The target was a DNA-binding MarR family transcriptional regulator from Acidobacteriaceae.

Target sequence: MDESQRDQRYQQTRQALRAMKRILTHFRVLMDDELRPQGVTTAQMQVLFAVRNTPGSSGAQLARSCYITPQTTQALLKHLEEAGFIVRGKDPVNDRIVTARITPAGERLVQSVEKTVRGLQAGLWQGVTDSELTRFNALLERCLCNLDIADESAGGCR

Starting minibinder sequence: MSLFQEWFGGLLGGDDERSLRLFIAFAESEIAETKDPENREFYESLLRISQERLVEERERRRRQ

Structure prediction before any mutation:
């Protein structure tokens, strides 16, 4: 490959990385715009998903699953409770442990957010065939492997 | 894990050094870009925990 071909390849790879960054940033902006009218933050939604995934979890369990401190967790749980998205109770074995459970309003919010995310994905891949998407995922996996950051549960590197 | 959690929480749950380093970089990016104080506090908290776990993981490996 001569120098001109190496320059073209470099510019194309830069274009790909720039496009990926713009796509991911755009999704973040769109999701913030969806959450803002509902009066919730991304942080609150992370904890709410954790509560929904493991009903009856304690604040300590939720803090561990979200990788945040107990103090940050308690602040977010308080906001979610005030907004009516969770209720708190006592653990049936140790009544000094406060647990959280999602409410019907919280479940509706989770489903609304999930619907929005699915709609954004459908729009992103509009007009992309299943075959094209399979090839794209194979290329991404190769890149992940080249950087040694592939997810081990995803089948490993060849 | 929901798609929302993957988009906004990243690789939570990974305890190996590589995963922790990726998560630290992700948290730093979110802290730099967010304008919401509650989101900033969330990712600052996540950064601190991930950094503490990274130190612990490196110590564990040194003893092996």
């Amino acid at each position: 490959m001569d120098e001109s071909q190496r320059d073209q390849r470099y510019q194309q790879t830069r274009q790909a990385l720039r496009a990926m960054k713009r796509i991911l940033t755009h999704f973040r902006v769109l999701m913030d715009d969806e959450l803002r009218p509902q009066g919730v933050t991304t942080a609150q939604m992370q904890v709410l998903f954790a509560v929904r995934n493991t009903p009856g979890s304690s604040g300590a369990q939720l803090a561990r699953s979200c990788y945040i401190t107990p103090q940050t967790t308690q602040a977010l749980l308080k906001h979610l409770e005030e907004a009516g998205f969770i209720v708190r109770g006592k653990d049936p074995v140790n009544d000094r442990i406060v647990t959280a459970r999602i409410t019907p309003a919280g479940e509706r919010l989770v489903q609304s957010v999930e619907k929005t995310v699915r709609g954004l994905q459908a729009g992103l891949w509009q007009g992309v065939t299943d075959s094209e998407l399979t090839r794209f995922n194979a290329l991404l996996e190769r890149c992940l492997c080249n950087l040694d950051i592939a997810d081990e549960s995803a089948g490993g590197c060849r | 894990m929901s798609l929302f959690q993957e988009w906004f929480g990243g690789l939570l749950g990974g305890d190996d050094e590589r995963s922790l380093r990726l998560f630290i970089a992700f948290a730093e990016s979110e802290i730099a870009e967010t304008k919401d104080p509650e989101n900033r506090e969330f990712y600052e908290s996540l950064l601190r925990i991930s950094q503490e776990r990274l130190v612990e993981e490196r110590e564990r490996r040194r003893r092996q």

All structures and changes in binding described here were predicted by a model, not measured in the laboratory.

## Round 1: Position 23

The replacement F23->R, in the binder's second helix, made binding far more likely by the model, and the variant became the parent for the next round. Both side chains lay against target Y67. Binder L46 now joined them, while binder D15 and R53 lost their hydrogen bonds to that tyrosine. Arginine can rest its charged group on an aromatic ring and tolerates water better than phenylalanine, which may explain the gain.

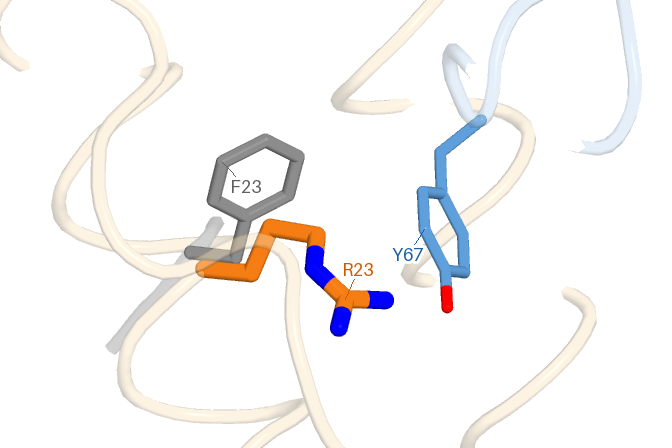
F23->R beside target Y67, with the old side chain in gray, the new one in orange and the target in blue. Throughout, dashed lines are the polar contacts of just the one model drawn; the text counts only contacts that most of the models share.

## Round 2: Positions 4, 12 and 18

Together, F4->M in the first helix, L12->I in the following loop and R18->K in the second helix left predicted binding about the same, and the parent stayed. Methionine kept target F49, V113 and V117 but gave up M31, T42, M45 and Q46. Isoleucine let go of target Y67, and lysine preserved the salt bridge to target D148. Binder F8 gained contact with target L35 and Q46, perhaps compensating for the missing ring.

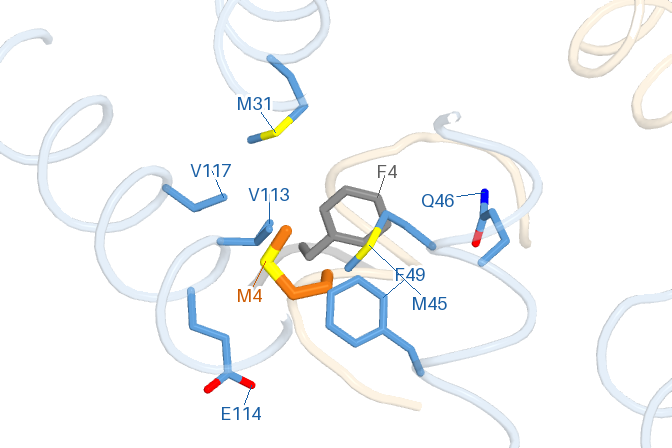
F4->M among target M31, M45, Q46, F49, V113, E114 and V117.

## Round 3: Positions 12, 30 and 39

With L12->K in the loop, E30->K in the second helix and N39->A in the third, the model judged the design far less likely to bind, and it was dropped. The variant could not be placed reliably on the target. In the parent, E30 formed a salt bridge with target R28, and N39 hydrogen-bonded to the backbone of target T42 and A43. Lysine would bring like charges together and alanine could not make those bonds, so either might have contributed.

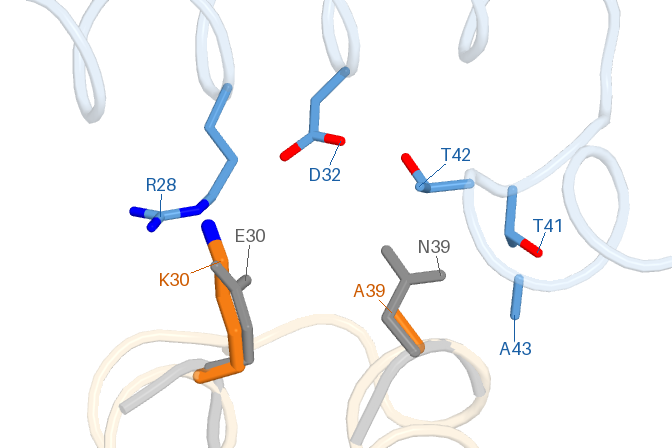
N39->A and E30->K, laid onto the parent's pose, near target R28, D32, T41, T42 and A43.

## Round 4: Positions 38, 41 and 42

The third-helix replacements E38->L, E41->Y and F42->M sharply lowered the modelled likelihood of binding and were not kept. Binder E38 had hydrogen-bonded to target T41, Q44 and H79, and binder E41 to target T72; their successors offered only packing. Methionine retained the partners of binder F42. The loss of hydrogen bonds to this polar patch was a plausible cause, though no replacement was tested alone.

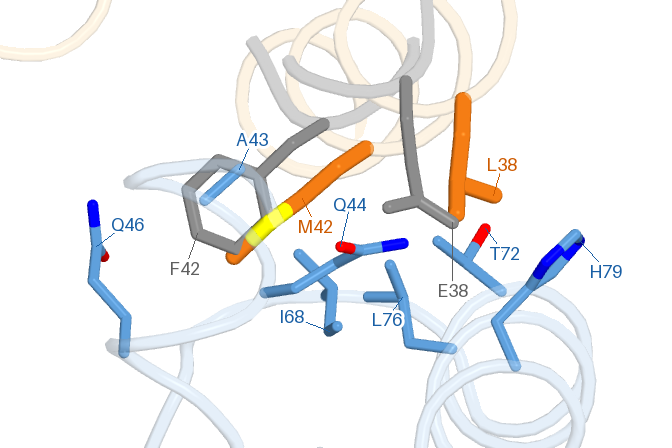
F42->M and E38->L with target A43, Q44, Q46, I68, T72, L76 and H79.

## Round 5: Positions 3 and 49

After L3->I in the first helix and I49->S in the third, binding was predicted to be about as likely as before, so the parent remained. Isoleucine held target V117 and Q121 but lost R118. Serine only grazed target Y67, I68 and T69, against which binder I49 had rested, suggesting that a bulky side chain was not essential there.

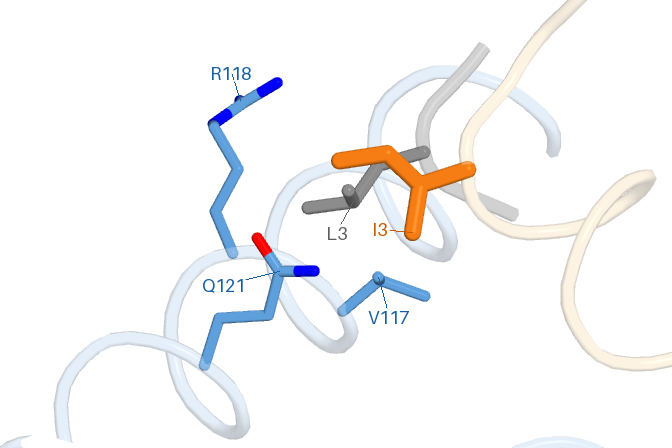
L3->I beside target V117, R118 and Q121.

## Round 6: Positions 30 and 46

Pairing E30->D in the second helix with L46->F in the third made no appreciable difference to the model, and neither was retained. The shorter aspartate still formed the salt bridge to target R28, and phenylalanine took over leucine's contact with target Y67. Each preserved the chemical character of its position.

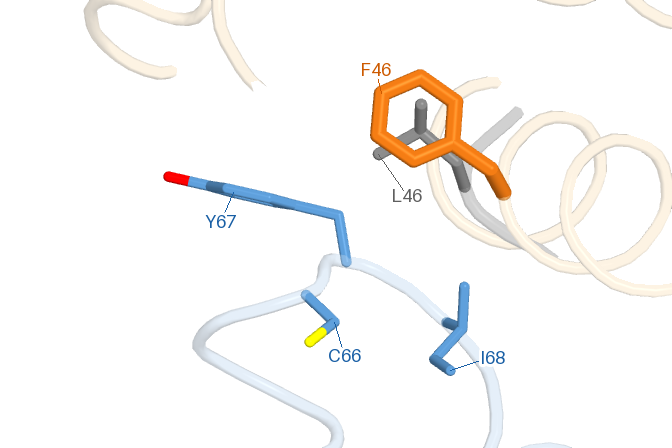
L46->F near target C66, Y67 and I68.

## Round 7: Position 42

On its own, F42->Y in the third helix left the design about equally likely to bind by the model, and the parent stood. Either ring sat against target A43, Q46, I68 and L76. The added hydroxyl was accommodated but found no hydrogen-bond partner on the target.

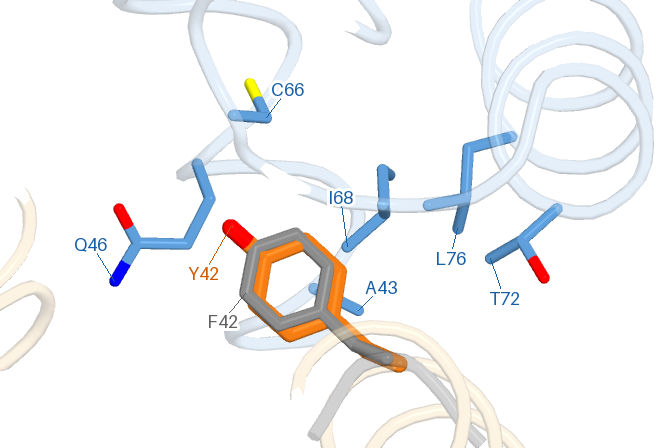
F42->Y among target A43, Q46, C66, I68, T72 and L76.

## Round 8: Positions 38 and 49

A variant carrying E38->R and I49->P, both in the third helix, was far less likely to bind by the model and was set aside. Arginine kept a hydrogen bond to target H79 but not those to T41 and Q44, and proline scarcely reached target T69. Binder N39 and E41 also lost bonds to the target's T42 backbone and T72. The charge reversal, proline's tendency to distort helices, or both could have unsettled this face.

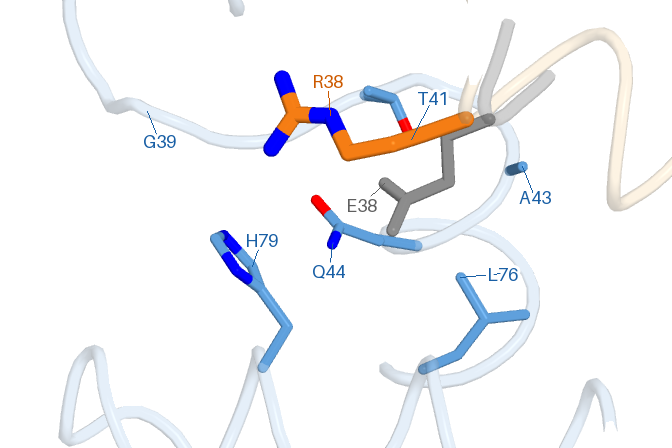
E38->R with target G39, T41, A43, Q44, L76 and H79.

## Round 9: Positions 3 and 49

L3->W in the first helix and I49->T in the third brought no real change in predicted binding and were not carried forward. Tryptophan traded target R118 for F27 while keeping V117 and Q121. Threonine, branched like isoleucine, preserved the packing and added a hydrogen bond to the backbone of target Y67. Binder W7 meanwhile lost its contacts with target Q121 and L124, possibly offsetting these additions.

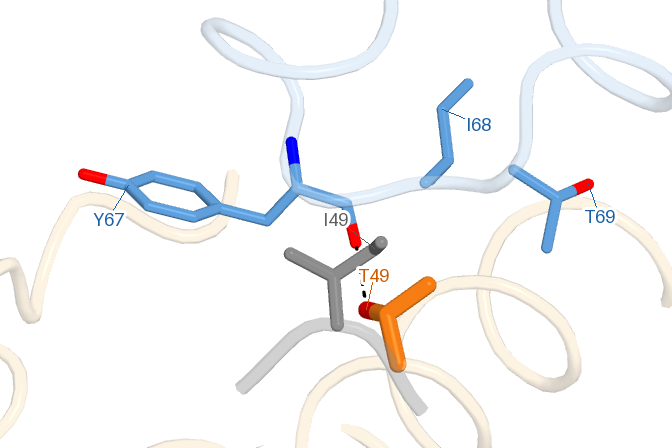
I49->T against target Y67, I68 and T69.

## Round 10: Position 12

The loop replacement L12->Q left the computed likelihood of binding level with that of the parent, which was retained. Leucine had touched target Y67, whereas glutamine found no lasting partner. This hydrophobic contact therefore appeared dispensable, in agreement with round 2.

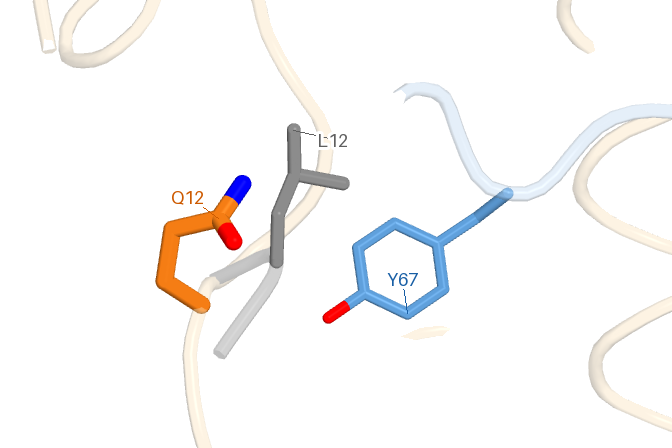
L12->Q near target Y67.

## Round 11: Positions 9, 39 and 48

Combining G9->L in the loop with N39->S and R48->H in the third helix made binding less likely, according to the model, and the variant was discarded. Leucine gained contact with target Q46, and position 48 remained marginal to target T69. Serine kept the hydrogen bonds to the target's T42 and A43 backbone but lost asparagine's packing against T42. That loss, or reduced loop flexibility without glycine, may have been responsible.

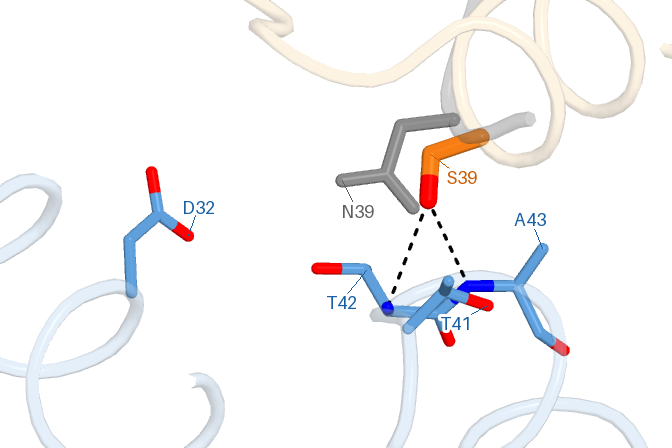
N39->S with target D32, T41, T42 and A43.

## Round 12: Positions 22 and 23

With the second-helix replacements L22->K and R23->N, the predicted chance of binding fell steeply, and the parent stayed. Unlike leucine, lysine engaged the target, forming a salt bridge with D151 and hydrogen bonds to the I149 and A150 backbone. Asparagine, however, hardly reached target Y67, and binder D16 came close to the like-charged target E152. The new bonds seemingly could not make up for these changes.

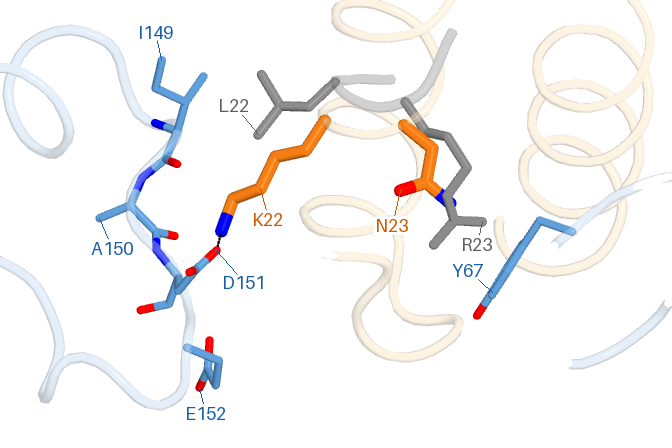
L22->K and R23->N with target Y67, I149, A150, D151 and E152.

## Round 13: Positions 46 and 49

L46->M and I49->V, both in the third helix, gave a design that the model found more likely to bind, and it became the parent. Valine kept isoleucine's contacts with target Y67, I68 and T69, while methionine only brushed the tyrosine that leucine had leaned on. Binder F42 gained contact with target C66, and binder Q5 and Y43 formed hydrogen bonds to target N53 and Q46. A smaller side chain beside a more flexible one may have let the helix settle better, but neither could be credited alone.

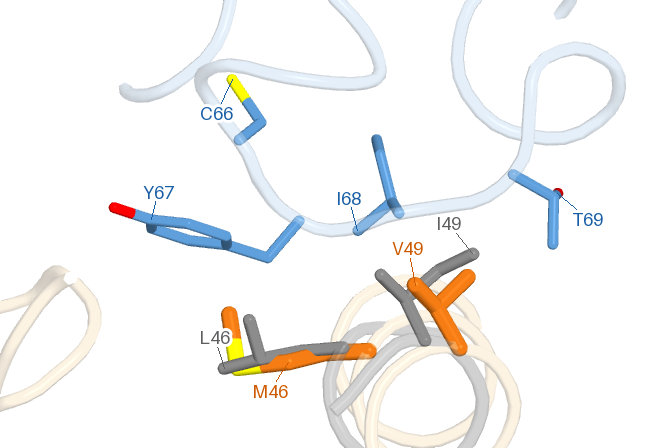
I49->V and L46->M beside target C66, Y67, I68 and T69.

## Round 14: Positions 7, 11 and 44

Together, W7->L in the first helix, L11->A in the loop and E44->R in the third helix raised the modelled likelihood of binding, and all passed into the parent. Tryptophan had contacted target L24, F27 and L124 and hydrogen-bonded to Q121; leucine merely skimmed L24 and F27. Binder positions 11 and 44 had little or no target contact before or after. Binder F4 gained target L35 and a backbone hydrogen bond to target Q46, hinting that the first helix had reseated, but the contacts did not clearly explain the result.

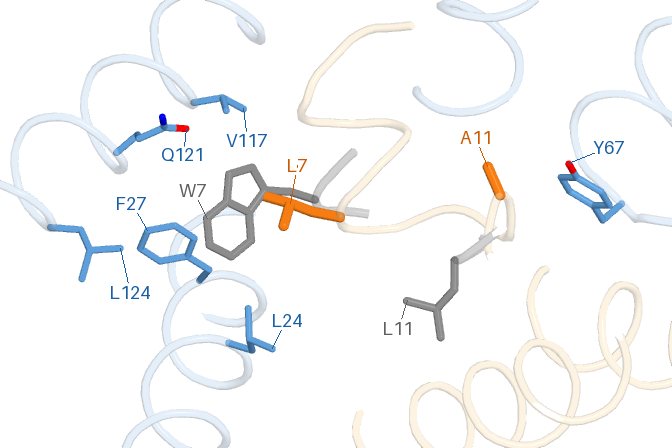
W7->L and L11->A with target L24, F27, Y67, V117, Q121 and L124.

## Round 15: Positions 5, 30 and 45

Q5->A, E30->D and S45->E, one in each successive helix, left the design far less likely to bind by the model and were dropped. Alanine lost glutamine's contact with target F49 and its hydrogen bond to N53, and the neighbouring binder F4 lost part of its hold. Aspartate kept the bridge to target R28, as in round 6. Glutamate retained serine's hydrogen bonds to target T69 and T72, so any cost there may have come from fitting a larger, charged group into a small site.

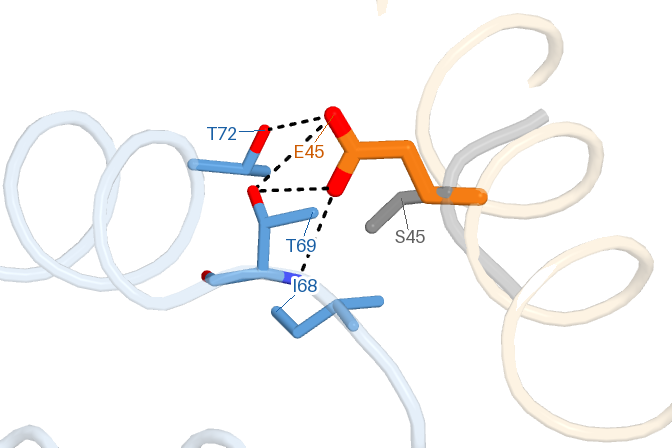
S45->E against target I68, T69 and T72.

## Round 16: Positions 29 and 45

With S29->D in the second helix and S45->L in the third, binding became much less likely in the prediction, and the parent was kept. Position 29 had no stable target contact in either form. Leucine still lay against target I68 and T72 but could not reproduce serine's hydrogen bonds to T69 and T72. This pointed to position 45, although an effect of D29 on the binder's own helix was not excluded.

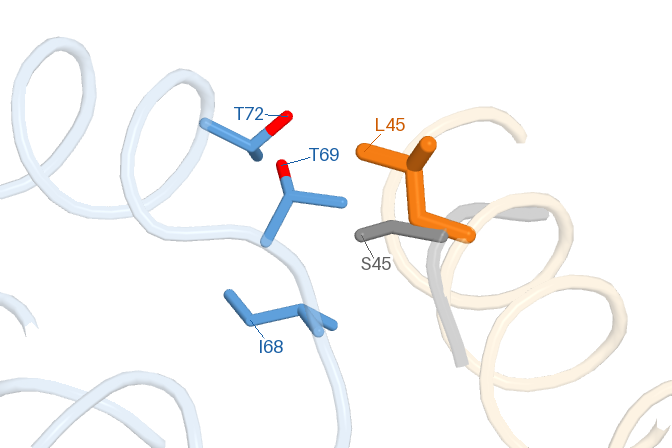
S45->L against target I68, T69 and T72.

## What the target favored

The best design was that of round 14, which the model rated far more likely to bind than the start. It carried W7->L, L11->A, F23->R, E44->R, L46->M and I49->V, and its interface was predicted with confidence.

Final sequence: MSLFQELFGGALGGDDERSLRLRIAFAESEIAETKDPENREFYRSMLRVSQERLVEERERRRRQ

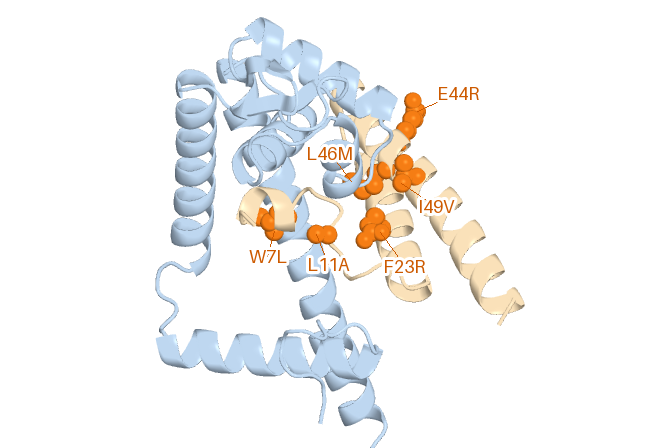
The whole final complex, with the target in pale blue, the binder in pale orange and the side chains that differ from the start as orange spheres.

The predictions favored a third helix that matched the target's polar groups closely: glutamate at binder position 38 for target T41, Q44 and H79, asparagine at 39 for the target's T42 and A43 backbone, and a small hydroxyl side chain at 45 for target T69 and T72. Between them, either phenylalanine or tyrosine served at 42. Around target Y67, the model preferred arginine at binder position 23, the only gain traced to a single replacement, and the pairing of methionine at 46 with valine at 49.

Elsewhere, binder F4 and F8 covered a largely hydrophobic surface around target M31, an acidic residue at 30 met target R28, and a basic one at 18 met target D148. Binder positions 3 and 12 tolerated varied side chains, and tryptophan was unnecessary at 7.

The disfavored variants carried leucine or arginine at binder position 38, smaller residues at 39, larger ones at 45, lysine at 30, asparagine at 23 or proline at 49. Each came with other replacements, so these were probable liabilities rather than isolated causes. Overall, the predictions favored preserving well-placed hydrogen bonds over simply adding bulk or contacts.